# Reshaping a Nanobody Surface Against an mRNA Interferase

The surface covered here belongs to an mRNA interferase from the Bacteroidota/Chlorobiota group, a member of a family of RNA-cutting enzymes. It is a mixed surface: stretches of strand offer backbone for pairing, a short helical segment offers both greasy and charged side chains, and loops fill in the edges. The binder is a nanobody, a single antibody domain that reaches its target mainly through three loops, CDR1, CDR2 and CDR3. Every structure and every verdict below comes from computed prediction; nothing was measured at the bench.

Target sequence: MKSKTIEIKQGDICLVDFNPTLSDEIKKIRPAIIINGDFAIGLDLKIVAPITTWKNDFEKIWWLYKLVPNKQNGLNVKSAVNCYQIRCISIERIVRKLGNESKELEEIIATAQNCIEIV

Starting binder sequence: QVQLQESGGGLVQPGGSLRLSCAASGLPPGYNVMSWYRQAPGKERELVATTFLSRPSTQYADSVKGRFTISRDNAKNTVSLQMNSLKPEDTAVYYCNLVNIPGNLQTEYWGQGTQVTVSS

Backbone model:
Amino acid sequence: MKSKTIEIKQGDICLVDFNPTLSDEIKKIRPAIIINGDFAIGLDLKIVAPITTWKNDFEKIWWLYKLVPNKQNGLNVKSAVNCYQIRCISIERIVRKLGNESKELEEIIATAQNCIEIV
Amino acid sequence: QVQLQESGGGLVQPGGSLRLSCAASGLPPGYNVMSWYRQAPGKERELVATTFLSRPSTQYADSVKGRFTISRDNAKNTVSLQMNSLKPEDTAVYYCNLVNIPGNLQTEYWGQGTQVTVSS
């Protein structure tokens, strides 16, 4: 028997169960990136942006941020971070950590911030 | 101390069925997710099916949807994988996996695996 304990931090990509959902909400178990700061808030919650498979039509959609798969981030395919569908989730929805995306994290967060910019 | 024990593997002909079982003991407090993974010779370990112990949420790899069913018996802390319409491509060592996430820490546990061989 083997066990391993790791910390789940900002920038980590985790496999997340988004079900149940309604209408146009993101569904299924899929990757998501943790975007909340590593604050001690006393609640078992994370703010995430869900990740879906990249499609060429996404190139002109400014709130879909492209990620290239690599060993560090744990993604298997070219992917899109959906910065519009950010969601606060219970940690109960997390299946496991897949990796970490530290290189693109700042740009991903900036994209998510633009989704809530006062205009 | 968490222990995961798989059983139910064996040799079966194509089109046949097997039922795998994973008995978990020493479960930590908090939220526990149990999964089946498989690893064929020369390939990376891949996720097959996932279930939450606290609620009826399940997911399957595309390659097994409609053929495999994950189920749980919370009274016995047991998770099962019913495998129907087996194909030679399903040949692998099947591993039980448990993930526990209390707060900001993830702890992952693995069983030792059970062999499934689909061959004529």

Residues are numbered sequentially along each chain shown, not by an antibody scheme.

In the starting model, CDR3 does much of the work. Binder residues Asn104, Gln106 and Glu108 pair through their backbones with target residues Ile8, Ile6 and Lys4. Glu108 also forms a salt bridge with target Arg96, and Tyr109 sits against target Ser3. In CDR2, Phe52 packs on target Asp17, Arg93 and Val95, while Arg55 forms a salt bridge with Asp17. In CDR1, Tyr31 lies against target Ile91 and Glu92, and Val33 against Val95. Each candidate below edits the best design so far, which at first is this starting binder.

1. The first candidate carries R55L/E108N, one edit in CDR2 and one in CDR3. This variant is predicted to bind the target less tightly than the best design so far, which stays unchanged. Before the edits, Arg55 forms a salt bridge with target Asp17 and Glu108 forms one with target Arg96. Neither replacement carries a charge, so both ion pairs are probably lost, though the model settles on no reliable placement for the variant. Because the edits came together, their shares cannot be separated.

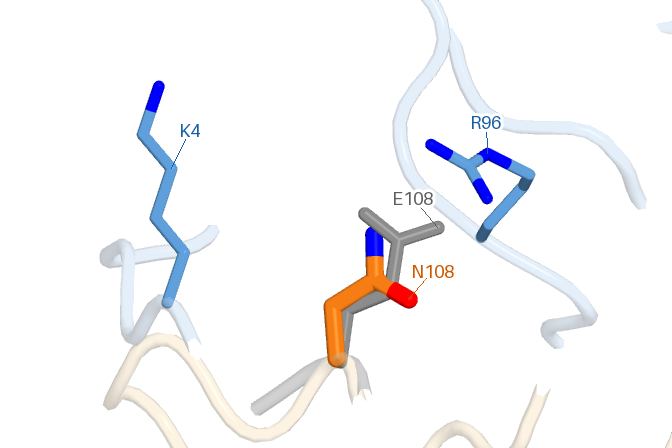
E108N, the new side chain in orange over the old one in gray, laid onto the earlier design's pose, with target Lys4 and Arg96 in blue. The close-ups each come from a single predicted structure, whose polar contacts are dashed; the discussion ignores those that don't recur across predictions.

2. The next candidate carries F52M, in CDR2. Introduced into this binder, the edit is a predicted improvement for binding, and it is carried forward. Met52 keeps the packing that Phe52 had on target Asp17, Arg93 and Val95. The visible change is next door: binder Arg55 now also hydrogen-bonds to the backbone of target Asn19 and packs on Glu92. A slimmer, more flexible side chain may give Arg55 room to do this, which is an inference.

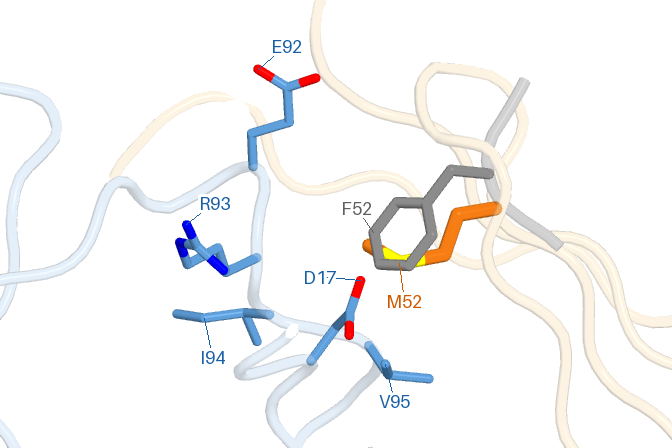
F52M, with target Asp17, Glu92, Arg93, Ile94 and Val95.

3. This candidate carries G103R, in CDR3. Set against the best design so far, it is modelled as worse, and the edit is dropped. Gly103 has no side chain and only just reaches target Asp44 and Ile91. Arg103 forms a new salt bridge with Asp44, an apparent gain. Yet Met52, in a different loop, loses its packing on target Val95. One plausible reading is that a surface ion pair does not repay the disturbance of a nonpolar contact elsewhere.

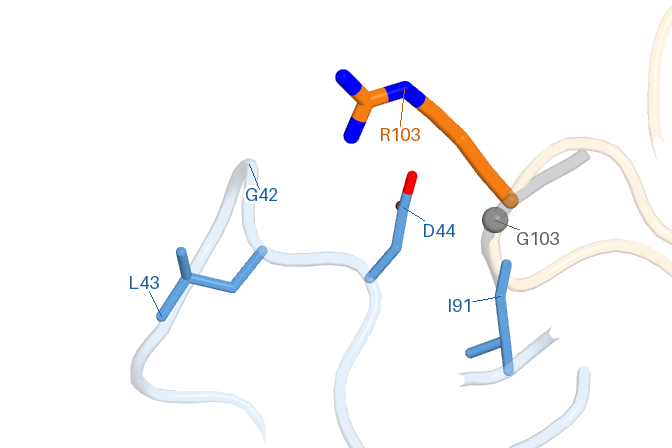
G103R, with target Gly42, Leu43, Asp44 and Ile91.

4. Here the edit is T58L, in CDR2. The variant should, by prediction, bind the target less tightly than the best design so far, and Thr58 is kept. Thr58 lies at the fringe of the interface, with only a slight approach to target Ile29. Leucine is greasier and might have been expected to favor that neighbor, but the model gives no dependable position for the complex. The contacts do not explain the result.

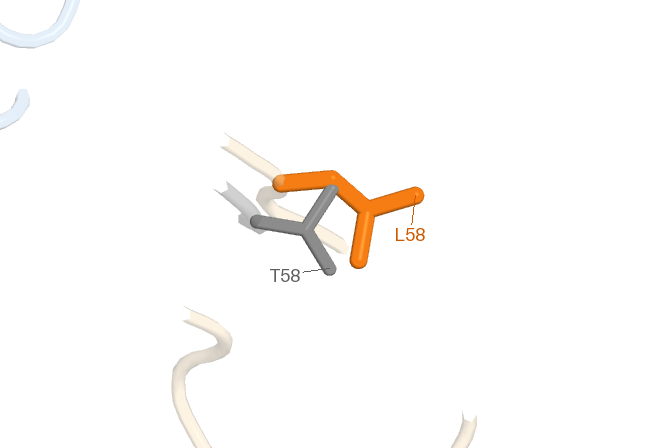
T58L, at a position where no target residue is close enough to be drawn.

5. This candidate carries R55D/G103Y, pairing CDR2 with CDR3. Together the edits are predicted to weaken binding greatly, and neither is kept. Arg55 had a salt bridge with target Asp17, a hydrogen bond to the backbone of Asn19 and packing on Glu92, despite the like charge of nearby Arg93. Asp55 reverses the charge and probably repels Asp17. Gly103 had only marginal contact with Asp44 and Ile91. The variant has no trustworthy modelled pose, and the effect of G103Y cannot be isolated.

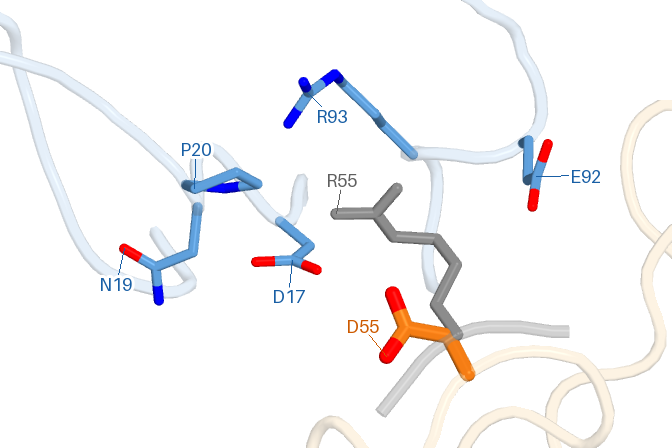
R55D, laid onto the earlier design's pose, with target Asp17, Asn19, Pro20, Glu92 and Arg93.

6. The candidate carries Y109A, near the end of CDR3. This variant is predicted to bind the target far less tightly than the best design so far, so Tyr109 stays. The tyrosine packs on target Ser3, at the edge of the surface. Alanine keeps only a single methyl group, so most of that cover presumably disappears. The model no longer places the binder convincingly, which suggests that this single contact matters more than its modest appearance implies.

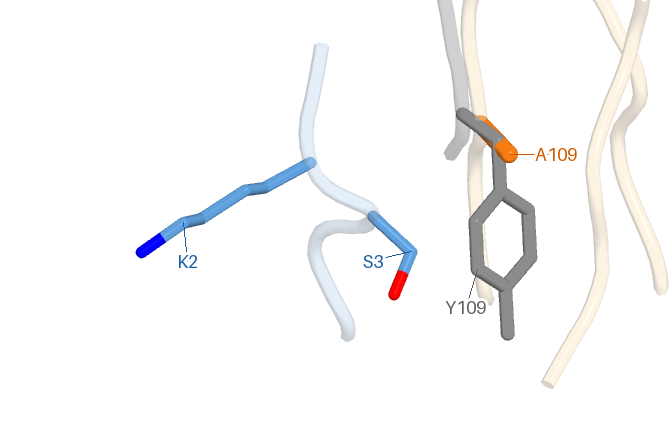
Y109A, with target Lys2 and Ser3.

7. The edit here is Y31L, in CDR1. Introduced into this binder, it is a large predicted setback for binding, and it is not carried forward. Tyr31 rests against target Ile91 and Glu92, a greasy residue beside a charged one. Leucine could still suit the isoleucine, but it lacks both the aromatic ring and the polar hydroxyl. That mixed character is the likely loss, although the variant's contacts cannot be read with confidence.

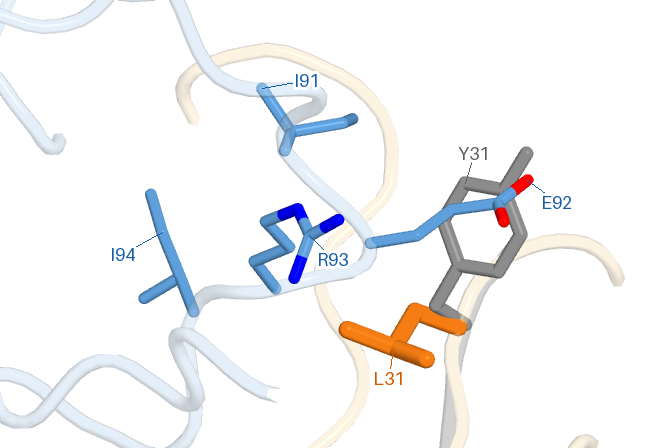
Y31L, with target Ile91, Glu92, Arg93 and Ile94.

8. This candidate carries L105Y, in CDR3. Compared with the best design so far, it is modelled as better, and it becomes the new reference alongside Met52. Leu105 packs on target Thr5 and Glu7, and Tyr105 packs on the same two residues. The list of partners therefore does not account for the change. A larger ring with a polar end may simply cover this partly polar stretch of strand more fully, but that is an inference.

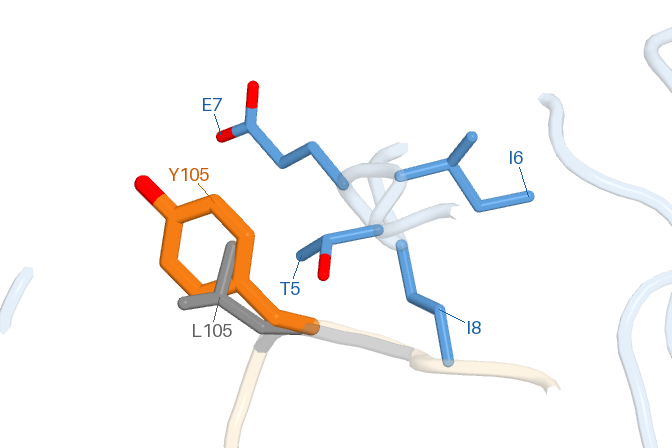
L105Y, with target Thr5, Ile6, Glu7 and Ile8.

9. Here the edit is S54N, in CDR2. The variant should, by prediction, bind the target less tightly than the best design so far, and Ser54 is retained. Serine both hydrogen-bonds to target Glu92 and packs on it. Asn54 keeps the hydrogen bond but not the packing. Arg55 also stops packing on Glu92, and in CDR3 Thr107 stops packing on target Thr5. The larger side chain may crowd a closely fitted spot.

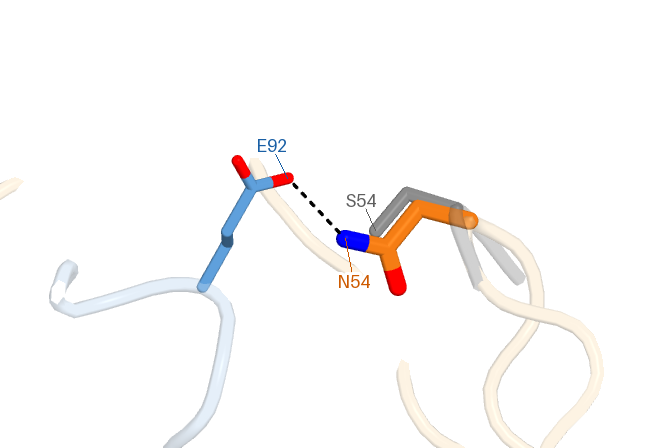
S54N, with target Glu92.

10. The candidate carries E108Y, in CDR3. The edit is predicted to weaken binding greatly, and Glu108 remains. Its backbone pairs with that of target Lys4, while its side chain forms a salt bridge with target Arg96. Tyrosine could in principle keep the backbone pairing, but it has no negative charge to offer the arginine. Loss of that ion pair is the simplest inference, since the new pose is not modelled reliably.

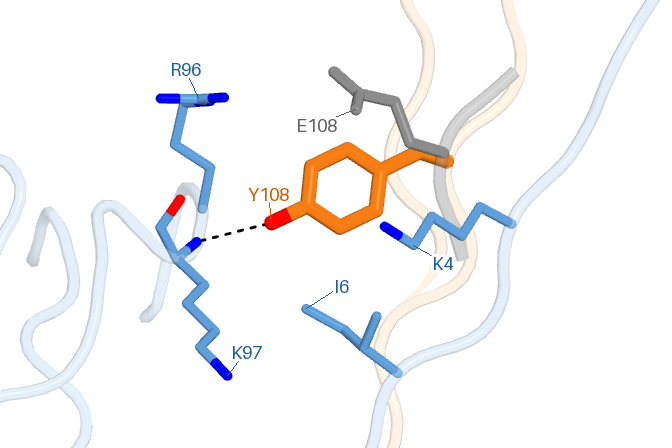
E108Y, with target Lys4, Ile6, Arg96 and Lys97.

11. This candidate carries Q106S, in the middle of the CDR3 strand pairing. The variant is predicted to bind the target far less tightly than the best design so far, and it is set aside. Gln106 pairs through its backbone with target Ile6, packs on Ile6, Ile8, Arg96 and Lys97, and uses its side chain to hydrogen-bond to the backbone of Lys97. Serine is polar too, but shorter, and probably cannot span the same distance. No dependable pose emerges.

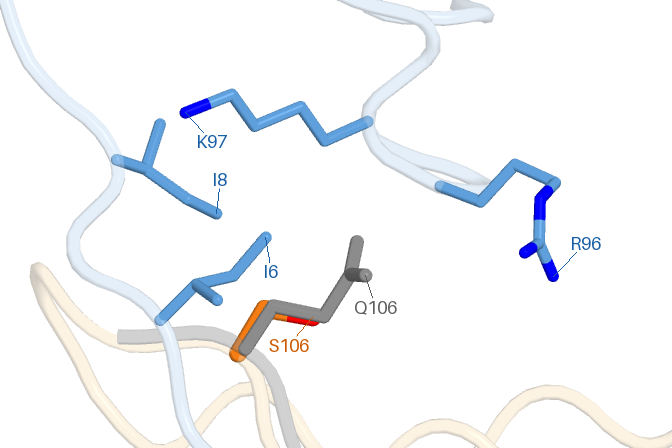
Q106S, with target Ile6, Ile8, Arg96 and Lys97.

12. The edit is R55Y, in CDR2, this time on its own. Introduced into this binder, it is a predicted setback for binding, and Arg55 is kept. The arginine has a salt bridge with target Asp17, a hydrogen bond to the backbone of Asn19 and packing on Glu92 and Arg93. Tyr55 retains only packing on Asp17, and Thr107 loses its packing on target Thr5. Removing the positive charge also relieves the closeness to Arg93, but that relief apparently does not make up for the lost ion pair.

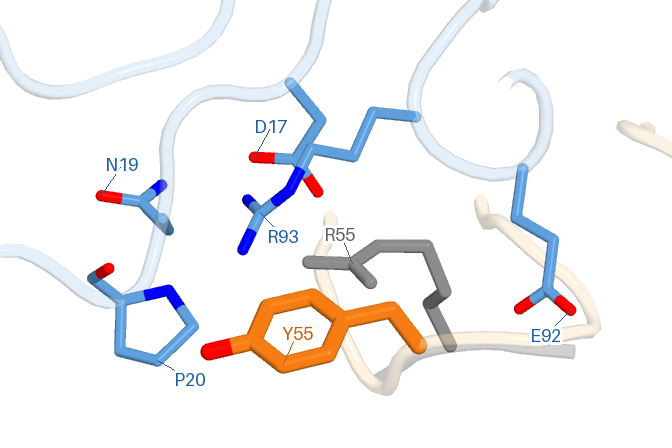
R55Y, with target Asp17, Asn19, Pro20, Glu92 and Arg93.

13. This candidate carries T107G, in CDR3. Compared with the best design so far, it is modelled as much worse, and the edit is dropped. Thr107 hydrogen-bonds to target Thr5 and packs on it. Glycine has no side chain with which to do either, which is probably reason enough, and the model finds no settled arrangement for the variant.

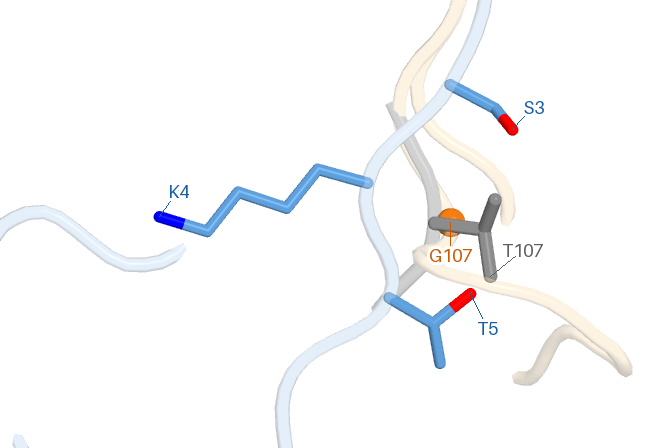
T107G, laid onto the earlier design's pose, with target Ser3, Lys4 and Thr5.

14. Here the edit is M52Q, at the CDR2 position already changed once. The variant should, by prediction, bind the target far less tightly than the best design so far, and Met52 stays. The methionine packs on target Asp17, Arg93 and Val95. Glutamine is similar in length but polar, so the likely problem is the cost of burying it without a good partner. Its pose is not predicted with confidence.

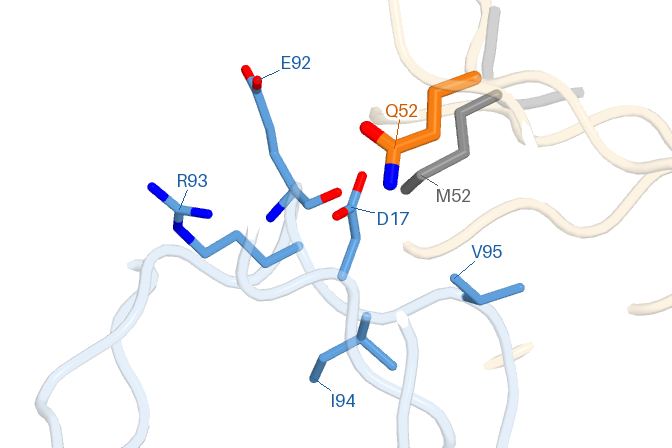
M52Q, with target Asp17, Glu92, Arg93, Ile94 and Val95.

15. The candidate carries S54P, in CDR2. The edit is predicted to weaken binding greatly, and Ser54 is kept again. Serine hydrogen-bonds to target Glu92 and packs on it. Proline has no hydroxyl with which to replace that bond, and its ring also restricts the backbone. Either could contribute, but the variant has no reliable pose to decide between them.

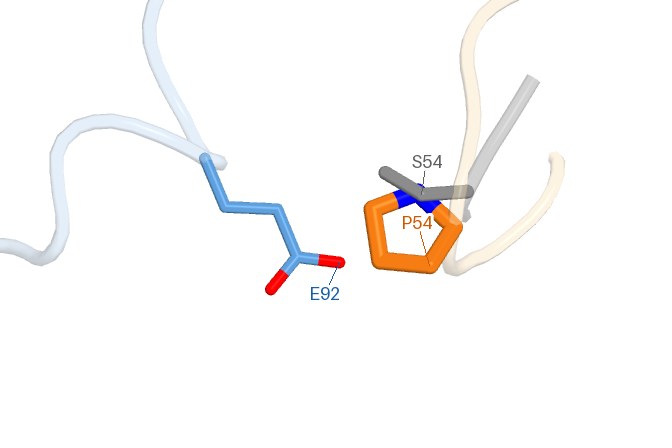
S54P, laid onto the earlier design's pose, with target Glu92.

16. This candidate carries Q106I, returning to the center of CDR3. The variant is predicted to bind the target far less tightly than the best design so far, and Gln106 remains. Isoleucine might still pack near target Ile6 and Ile8, and its backbone could still pair with Ile6. What it cannot do is replace the side-chain hydrogen bond to the backbone of Lys97. That missing polar group is the probable cause, though the modelled complex is uncertain.

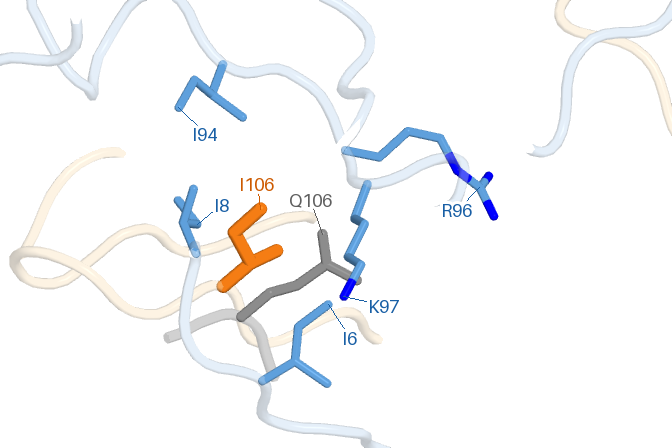
Q106I, with target Ile6, Ile8, Ile94, Arg96 and Lys97.

17. This candidate carries P102R/Y109W, both in CDR3. Introduced into this binder, the pair is a large predicted improvement for binding, and both edits are carried forward. Trp109 packs on target Met1 as well as Ser3, where Tyr109 reached only Ser3. Arg102, like Pro102 before it, only grazes Ile91. Neighboring Ile101 gains packing on Ile91 and gives up packing on Ile8. The wider aromatic surface of tryptophan is a reasonable explanation, but the edits were not tried apart, so a contribution from Arg102 remains possible.

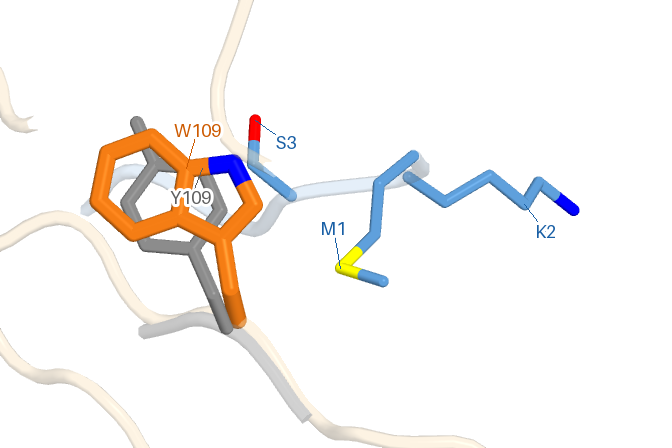
Y109W, with target Met1, Lys2 and Ser3.

18. The candidate carries V33W, in CDR1. Compared with the best design so far, it is modelled as worse, and Val33 is retained. Valine packs only on target Val95. Trp33 packs on Asp17, Ile29, Ile94 and Val95 and hydrogen-bonds to the backbone of Ile94, while Arg55 gains a salt bridge with Glu92. Against this, Met52 loses its packing on Arg93 and Val95, and Ser54 loses its hydrogen bond to Glu92. The bulky ring may displace these neighbors, but the contacts alone do not settle why the balance is unfavorable.

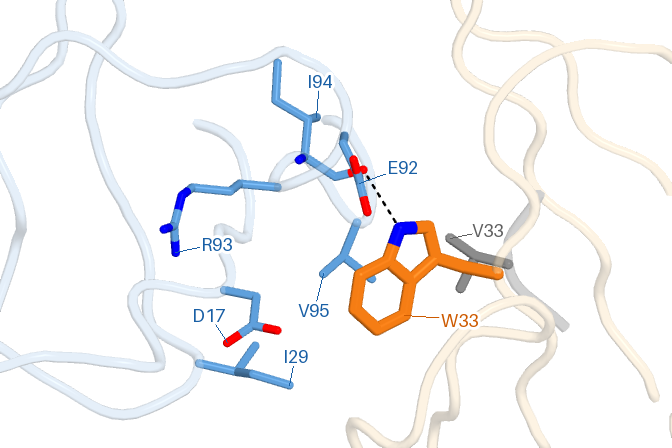
V33W, with target Asp17, Ile29, Glu92, Arg93, Ile94 and Val95.

The overall best is therefore the design from candidate 17, which carries F52M, L105Y, P102R and Y109W. It is predicted to bind far better than the starting binder, and its modelled interface is confident.

Final binder sequence: QVQLQESGGGLVQPGGSLRLSCAASGLPPGYNVMSWYRQAPGKERELVATTMLSRPSTQYADSVKGRFTISRDNAKNTVSLQMNSLKPEDTAVYYCNLVNIRGNYQTEWWGQGTQVTVSS

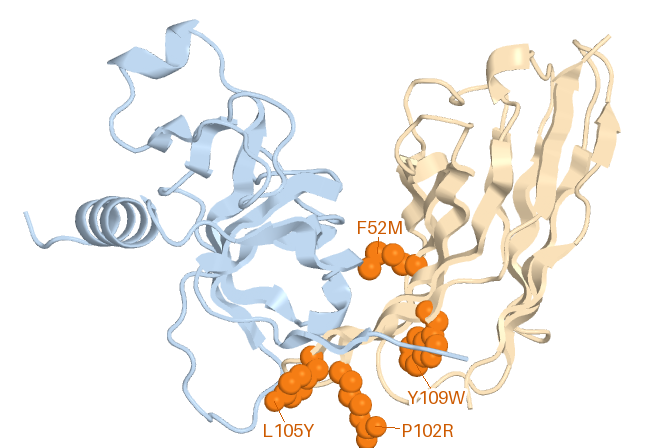
The whole final complex, with the target in pale blue, the binder in pale orange and the side chains that differ from the start as orange spheres.

What does this target want from a binder? The predictions favor a CDR3 that lies along the target's strand and keeps its side chains specific. Position 106 needs glutamine's length and polarity together: serine is too short, and isoleucine lacks the polar group. Position 108 favors a negative charge facing target Arg96, and position 107 a side chain that can engage Thr5. At 105, tyrosine is preferred to leucine. At 109, a large aromatic is favored over alanine, and tryptophan looks promising beside Met1 and Ser3, although its benefit was seen only together with P102R.

In CDR2, position 52 favors a nonpolar side chain, with methionine ahead of phenylalanine and polar glutamine strongly disfavored. Position 55 favors a positive charge near Asp17: tyrosine alone is worse, while leucine and aspartate did poorly only in company with other edits. Position 54 favors small serine beside Glu92. In CDR1, tyrosine suits position 31 better than leucine, and compact valine suits position 33 better than tryptophan.

The predictions also advise against judging an edit by its new contacts alone. G103R and V33W both gain interactions, yet both are expected to bind less well, and in both Met52 loses packing. On this surface, a new contact is best weighed against what its neighbors give up.